# Nanobody design against translation initiation factor IF-1

The target, translation initiation factor IF-1: MAKEEQIELEGVIVDTLPNTMFRVKLDNGHVITAHISGKMRKFYIRILTGDRVKVEMSPYDLTKGRITFRMK

The starting nanobody, numbered sequentially rather than by an antibody scheme: QVQLVESGGGVVQPGRSLRLSCAASGSILSINYMGWYRQAPGKQRELVASIRIRDGRTNYADSVKGRFTISRDNSKNTMYLQMNSLKPEDTAVYYCYAIALIRTSSGGPKNFLYWGQGTQVTVSS

Structure prediction before any mutation:
């Protein structure tokens, strides 16, 4: 009941931004701004334009997300 | 594959009402969320209202609480936004969205985010 609701979407990195943020083009659509998860940052996971990623998002703020997994 | 079609926008005087509709079509396993964003000229797109389809839980922006009501037709993939007591500040292009579960060719179902084309709402004297 108290846990924050999240959805998982997939997309492709289309631009890199300062402070380990990225623009991600979601499948079938729109570009969002996403930050890399703390775990991925801790393990120095490098994300480049063209990489396919999984993004967690709040269903109540569809302009932002958190990258949780680099798929390729 | 999936399309969202908005309707119901227009030009109205302050204090009047409009009802927006958003119909989803295509090969959809289920819709998990639907809702509305709006974008005024020179501003960022902002959440207006959302509904979780499974249980009907709603969420509203503070600026529209008490004036707007989101609802859905259980027998259709159609969502409505009743907009009462409209103000000039409500002028914007209104976009519906849906988060839908779609069967993919790679096997498992995946969530996809879809947006409609937008419908203009103008509130002016």
């Amino acid at each position: 009941m108290a846990k924050e609701e999240q959805i998982e979407l997939e997309g492709v990195i289309v631009d890199t931004l300062p402070n380990t943020m990225f623009r991600v083009k979601l499948d079938n659509g729109h570009v969002i701004t996403a930050h890399i998860s703390g775990k991925m940052r801790k393990f120095y996971i490098r994300i480049l334009t063209g990489d396919r990623v999984k993004v967690e998002m709040s269903p109540y703020d569809l302009t932002k997300g958190r990258i949780t997994f680099r798929m390729k | 594959q999936v399309q969202l079609v908005e309707s119901g926008g227009g030009v109205v005087q302050p204090g009047r009402s409009l009802r927006l509709s958003c119909a989803a079509s295509g090969s959809i396993l289920s819709i998990n969320y639907m809702g509305w964003y709006r974008q005024a000229p020179g501003k960022q797109r902002e959440l207006v209202a959302s509904i979780r389809i499974r249980d009907g839980r709603t969420n509203y922006a503070d600026s529209v609480k008490g004036r707007f009501t989101i609802s859905r037709d259980n027998s259709k993939n159609t969502m409505y936004l009743q907009m009462n007591s409209l103000k000039p500040e409500d002028t914007a292009v209104y976009y519906c969205y849906a988060i839908a579960l779609i069967r993919t060719s790679s096997g498992g179902p995946k969530n996809f985010l879809y947006w409609g084309q937008g419908t203009q709402v103008t509130v002016s004297s």

Every structure and effect described here came from computer prediction, not from measurement.

## Step 1: Y33K

The first baseline was the starting nanobody. Its Y33, in CDR1, hydrogen-bonded to the target's E5 and lay against E5, I7 and P59. With lysine in its place, computed binding went down sharply.

No reliable binding geometry emerged. Lysine could in principle pair with the acidic E5, but a flexible, charged chain is probably a poor substitute for a flat ring over the nonpolar I7 and P59.

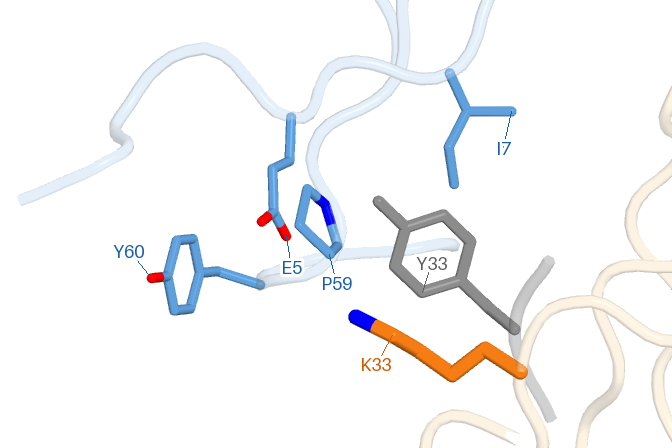
Y33K beside target E5, I7, P59 and Y60, with the old side chain in gray, the new one in orange and target residues in blue. Each close-up shows one of several predicted models, with close polar atoms joined by dashes; the text goes by what most predictions agree on, which may be fewer bonds.

## Step 2: Y97W/I99P/K110S/L113G

All four replacements fell in CDR3. Y97, I99 and L113 shared contact with the target's L62, while also reaching the P59 backbone, I7 and L26, respectively. K110 formed a salt bridge with target E10. The predicted effect was strongly negative.

The variant could not be placed with confidence. Disturbing three residues around one leucine while removing a charge pair offered several possible causes, which this step could not separate.

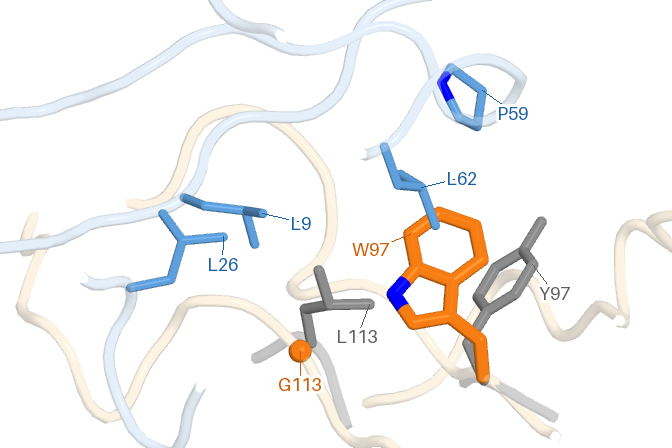
Y97W and L113G, overlaid on the baseline pose, with target L9, L26, P59 and L62.

## Step 3: N59Y/I99W/K110H/Y114Q

In the baseline, N59 of CDR2 rested on target Y60. In CDR3, I99 touched target I7 and L62, K110 paired with E10, and Y114 lay against N28. This combination ranked far lower.

Its position on the target was uncertain. Tryptophan may have crowded the space that isoleucine filled, and histidine, mostly neutral at physiological pH, is a weaker partner for glutamate than lysine is.

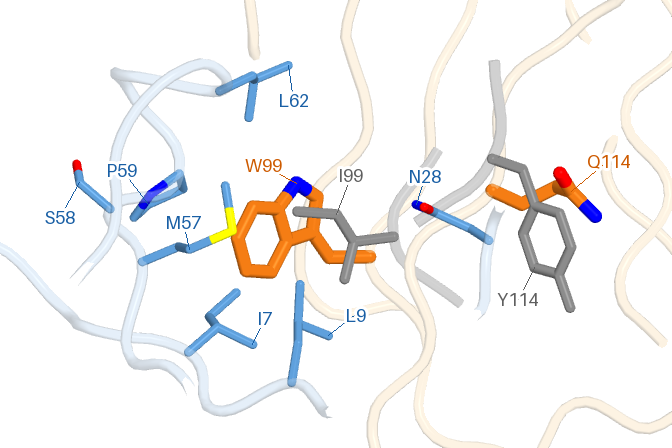
I99W and Y114Q near target I7, L9, N28, P59 and L62.

## Step 4: L113Y

L113 in CDR3 sat against two target leucines, L26 on a strand and L62 in a loop. The tyrosine variant underperformed in silico.

It yielded no dependable model of the complex. Leucine's compact, nonpolar branch plausibly fitted these neighbors better than a longer, rigid ring ending in a hydroxyl.

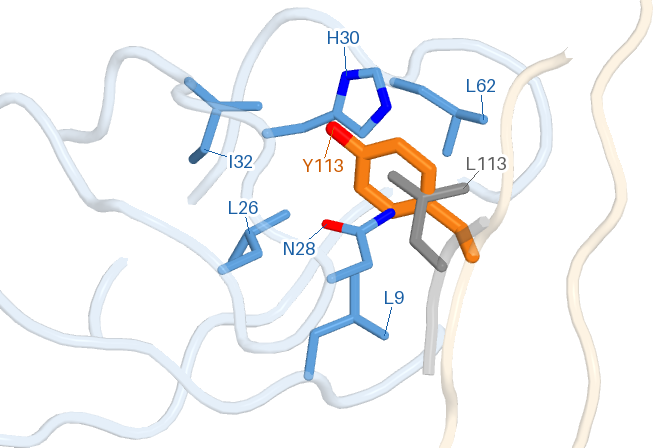
L113Y among target L9, L26, N28, H30 and L62.

## Step 5: R52Y/K110R/F112Q/Y114S

The nanobody's R52, in CDR2, made a salt bridge with target E5, as K110 did with E10. F112 covered target D27 and N28, and Y114 also touched N28. Together, the replacements were computed to be unfavorable.

Y52 made no consistent contact. R110 paired with target D27 instead of E10 and came near the target's own R52, a like charge. Q112 only grazed L9 and S114 only grazed N28, although the nanobody's N111 gained a hydrogen bond to the E8 backbone. The new interactions apparently did not make up for two original salt bridges and the packing of two rings.

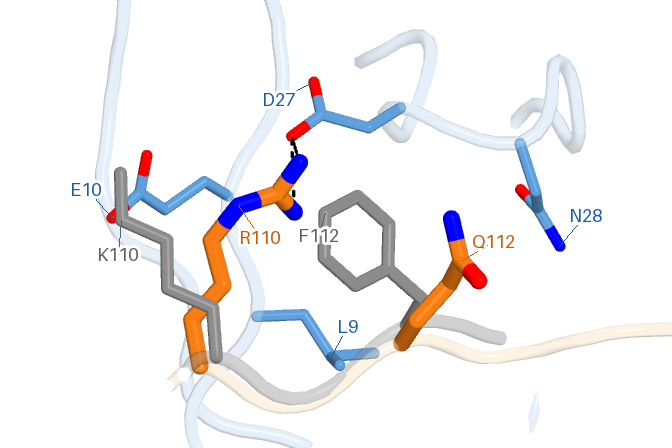
K110R and F112Q with target L9, E10, D27 and N28.

## Step 6: S30R/Y33L/R57E/F112Y

Neither S30 in CDR1 nor R57 in CDR2 had a regular partner on the target. Y33 contacted target E5, I7 and P59, and F112 contacted D27 and N28. Computed binding fell steeply.

The prediction did not settle on an arrangement. Losing the ring at position 33 was one suspect, given step 1, but the two charge changes or the added hydroxyl at 112 could also have contributed.

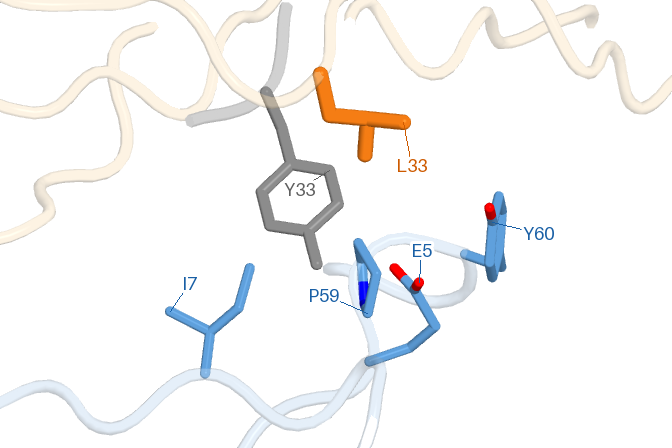
Y33L facing target E5, I7, P59 and Y60.

## Step 7: S50D/N59R/I99V/L113V

In CDR2, S50 brushed target Y60 and N59 lay against it. I99 and L113 flanked target L62 and also touched I7 and L26, respectively. The variant ranked well below the baseline, by a wide margin.

No trustworthy complex was obtained. Valine is nonpolar but one carbon smaller than either residue it replaced, so gaps may have opened around L62. Placing two charges beside the Y60 ring was another possible cost.

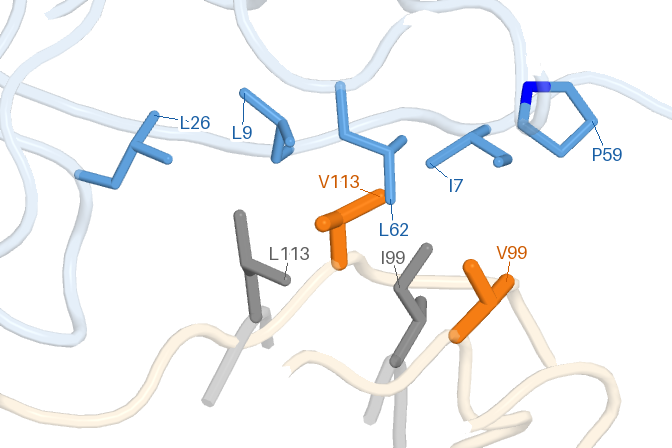
L113V and I99V with target I7, L9, L26, P59 and L62.

## Step 8: Y97S

Y97 in CDR3 touched target L62 and hydrogen-bonded to the backbone of P59. Replacing it with serine had a negative predicted effect.

The binding geometry became uncertain. Serine retains a hydroxyl, but it was probably too short either to reach the P59 backbone or to cover L62. Sharing a functional group does not make two residues interchangeable.

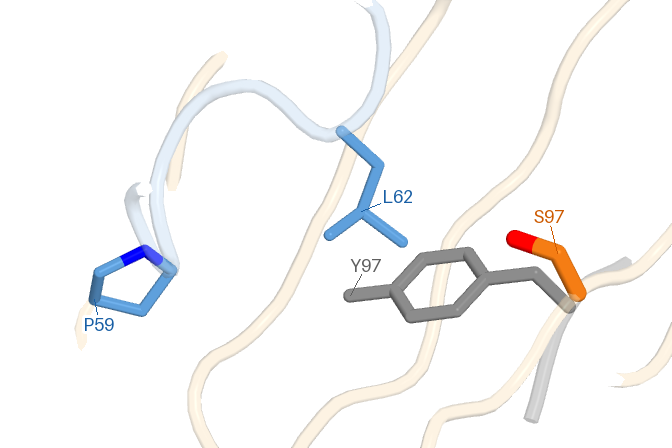
Y97S next to target P59 and L62.

## Step 9: I99F

I99 bridged target I7, on a strand, and L62, in a loop. Phenylalanine here was computed to be highly unfavorable.

There was no well-defined complex to inspect. Both side chains are hydrophobic, so size and shape were the likely issue: a broad ring may not fit where a branched chain did.

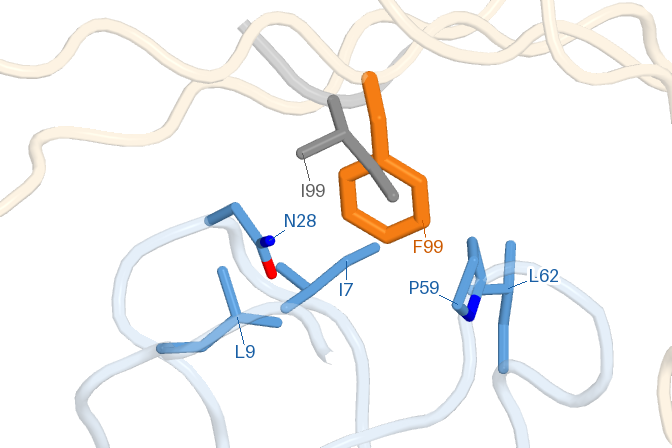
I99F amid target I7, L9, N28, P59 and L62.

## Step 10: L113T

This replacement put a small polar residue where L113 had met target L26 and L62. Computed binding went down.

T113 touched target L9 and hydrogen-bonded to N28 through both its backbone and its side chain, and N111 gained a hydrogen bond to the E8 backbone. However, position 113 no longer contacted either original leucine, and F112 and Y114 both lost their packing on N28. The added hydrogen bonds seemed worth less than the packing they displaced, perhaps because polar groups must give up water to form them.

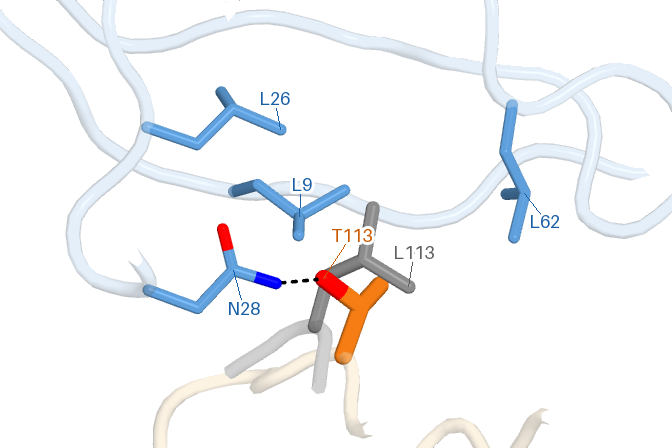
L113T with target L9, L26, N28 and L62.

## Step 11: L113G

Glycine removed the whole side chain that had lain against target L26 and L62. The predicted effect was large and negative.

The nanobody had no convincing placement. Glycine probably left a cavity and made CDR3 more flexible. With tyrosine and threonine also ranking lower, the position appeared to need a nonpolar residue of about leucine's size. This replacement alone could have accounted for step 2, though that did not clear the other three.

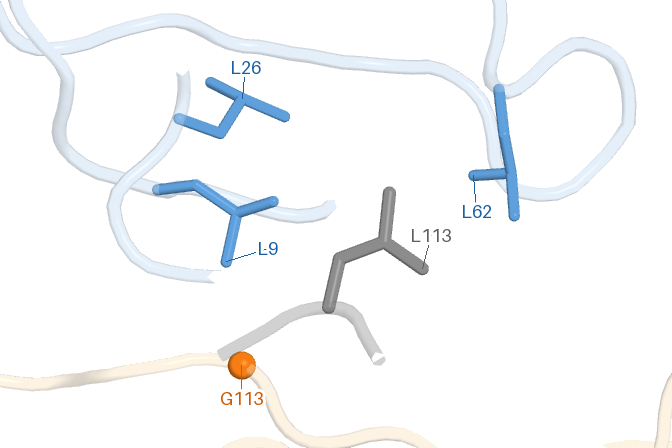
L113G near target L9, L26 and L62.

## Step 12: Y33S

Serine kept a hydroxyl but removed the ring of Y33, which had contacted target E5, I7 and P59. It underperformed the baseline in silico.

The modelled complex was again unreliable. As with lysine, the likely loss was nonpolar cover for I7 and P59, though serine cost less, possibly because it brought no charge to that surface.

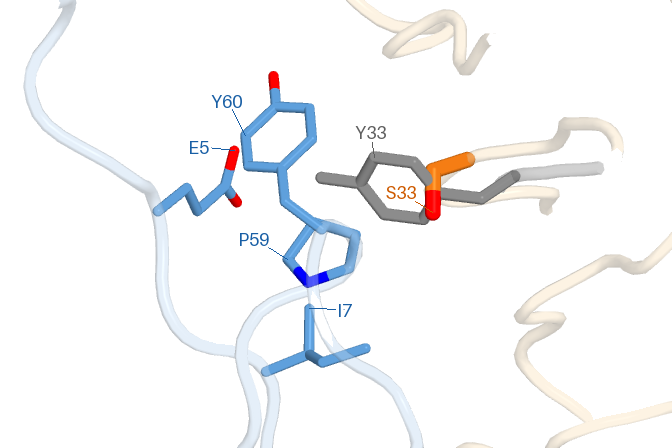
Y33S opposite target E5, I7, P59 and Y60.

## Step 13: Y33L/S50D/R52I/Y97L

Y33 and the nanobody's R52 both engaged target E5, with Y33 also covering I7 and P59. S50 lightly touched Y60, and Y97 met L62 and the P59 backbone. This set ranked much lower.

No clear binding mode was found. The replacements removed both polar partners of E5 and two aromatic rings, and added an acid near Y60. Any of these might have mattered.

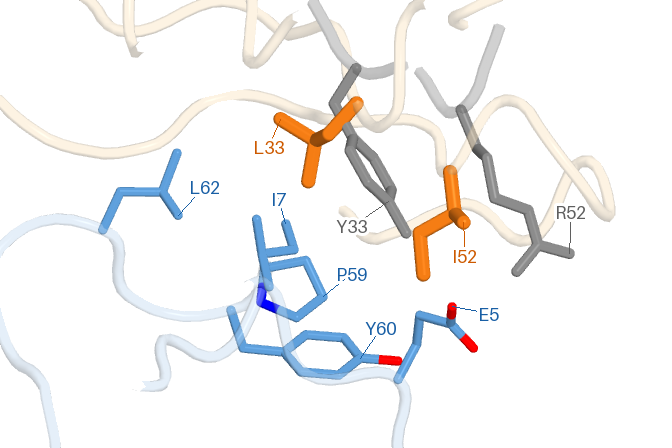
Y33L and R52I with target E5, I7, P59, Y60 and L62.

## Step 14: I99Y

Tyrosine took the place of the isoleucine lying between target I7 and L62. Computed binding dropped heavily.

The complex could not be modelled with confidence. Two separate aromatic replacements at position 99 now had the same effect, which suggested a space too tight for a ring, with or without a hydroxyl.

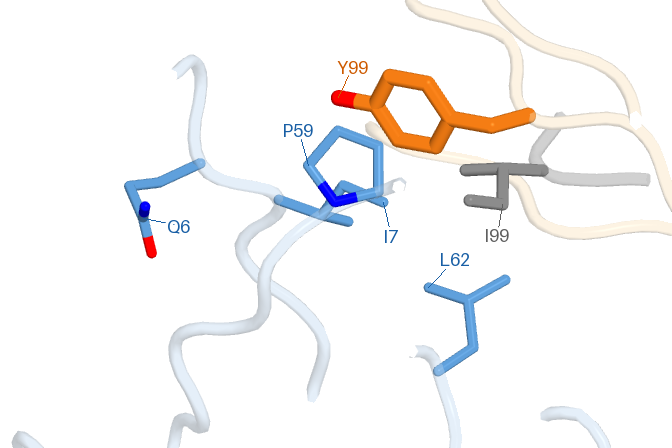
I99Y alongside target Q6, I7, P59 and L62.

## Step 15: R57Y

R57 in CDR2 had no lasting contact with the target. The tyrosine variant outperformed the starting design in silico and became the new baseline.

Y57 made only glancing contact with target Y60, and Y97 lost its hydrogen bond to the P59 backbone. These contacts did not readily explain the gain. A ring may have suited the edge of Y60 better than an unpaired charge did. That hydrogen bond also appeared dispensable, pointing to lost packing as the likelier cost in step 8.

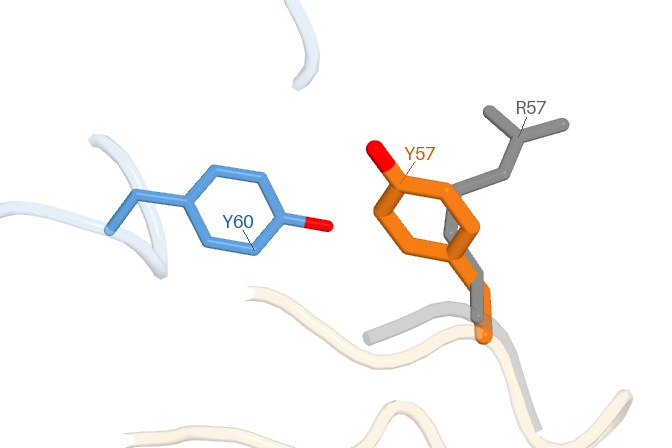
R57Y near target Y60.

## Step 16: I31L

On the R57Y baseline, this replacement swapped isomers at a CDR1 position with no regular target contact. Computed binding was essentially unchanged, and the baseline kept I31.

L31 did not engage the target either, so a conservative change there probably had little to alter.

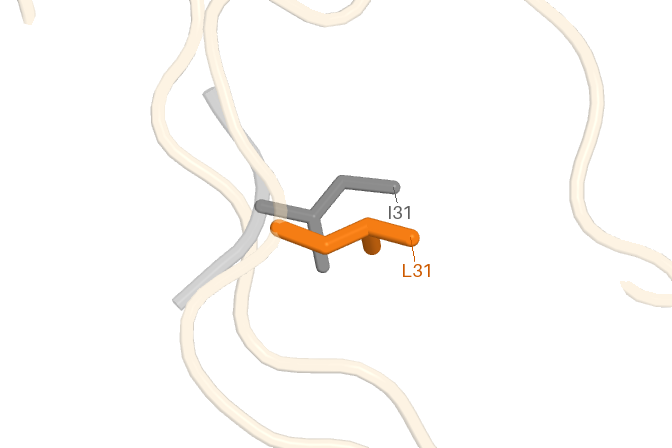
I31L, with no target residue close enough to be drawn.

## Step 17: N32Y/Y33F/I102S/P109E

N32 in CDR1, and I102 and P109 in CDR3, had no persistent target partners. Y33 lay on target E5, I7 and P59 and hydrogen-bonded to E5. The predicted effect was positive, and all four replacements joined R57Y in the baseline.

F33 lost the E5 contacts, kept I7 and P59, and added Y60. Y32, S102 and E109 still made no consistent contact, while K110 gained a salt bridge to target D27. Set beside the lysine and serine variants, this suggested that the ring at 33 mattered more than its hydroxyl. None of the four was tested alone, however, and the other three could have helped by reshaping the loops.

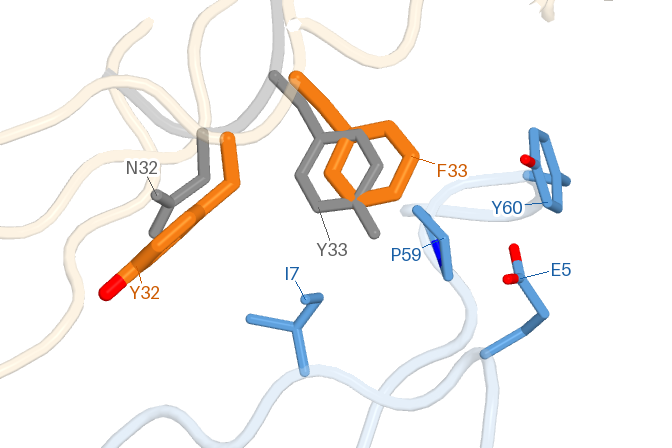
Y33F and N32Y with target E5, I7, P59 and Y60.

## Step 18: Y114S

Y114 in CDR3 rested against N28 in a target loop. The serine variant ranked lower and was not kept.

S114 scarcely reached N28. Elsewhere, L113 gained contact with target L9, while F33 lost Y60. The tyrosine ring probably both covered N28 and helped hold the nanobody in position. This replacement may therefore have contributed to the decline in step 5.

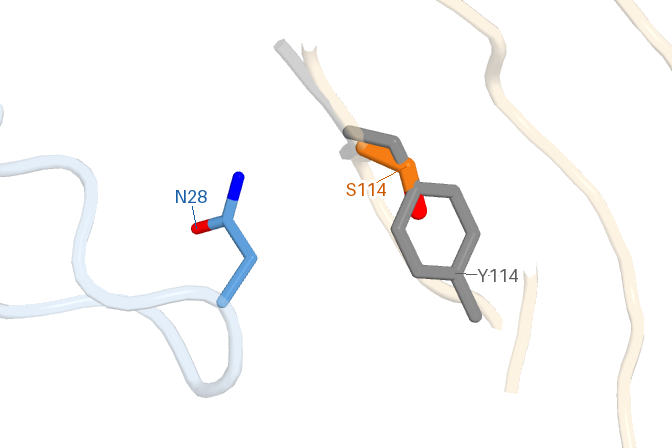
Y114S beside target N28.

## What the predictions favor

The best design came from step 17 and carried N32Y/Y33F/R57Y/I102S/P109E. It ranked far above the start, with a moderately confident predicted interface.

Its sequence: QVQLVESGGGVVQPGRSLRLSCAASGSILSIYFMGWYRQAPGKQRELVASIRIRDGYTNYADSVKGRFTISRDNSKNTMYLQMNSLKPEDTAVYYCYAIALSRTSSGGEKNFLYWGQGTQVTVSS

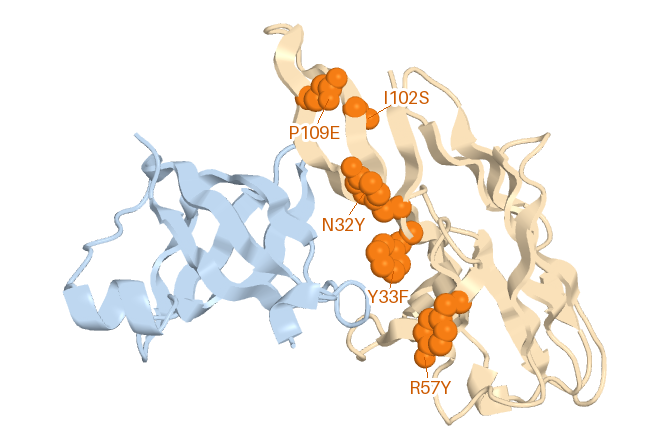
The final complex, with the target in pale blue, the nanobody in pale orange and side chains that differ from the start as orange spheres.

The predictions favor close nonpolar packing around the target's L62. Nanobody Y97, I99 and L113 surrounded it, together with framework Y37 and W115. Y37 also hydrogen-bonded to its backbone and W115 touched target H30, though neither was varied. Isoleucine was preferred at 99, where it also reached I7 and P59, leucine at 113, and tyrosine over serine at 97.

Around this center, the predictions favor rings: one at 33 over target I7, P59 and Y60, with no apparent need for a hydroxyl, and one at 114 against N28. Tyrosine was also preferred to arginine at 57, for unclear reasons.

Positive charges complemented the target's acids, with nanobody R52 pairing with E5, and K110 with E10 and D27 despite the nearby target R52. N59 on target Y60, F112 on D27 and a hydrogen bond from N111 to the E8 backbone completed the interface. None of these five nanobody positions was tested alone, so their importance is less certain.

The predictions argue against rings at 99, against tyrosine, threonine or glycine at 113, against lysine at 33, and against shrinking 33, 97 or 114 to serine. On this surface, well-fitted packing appeared to count for more than extra hydrogen bonds.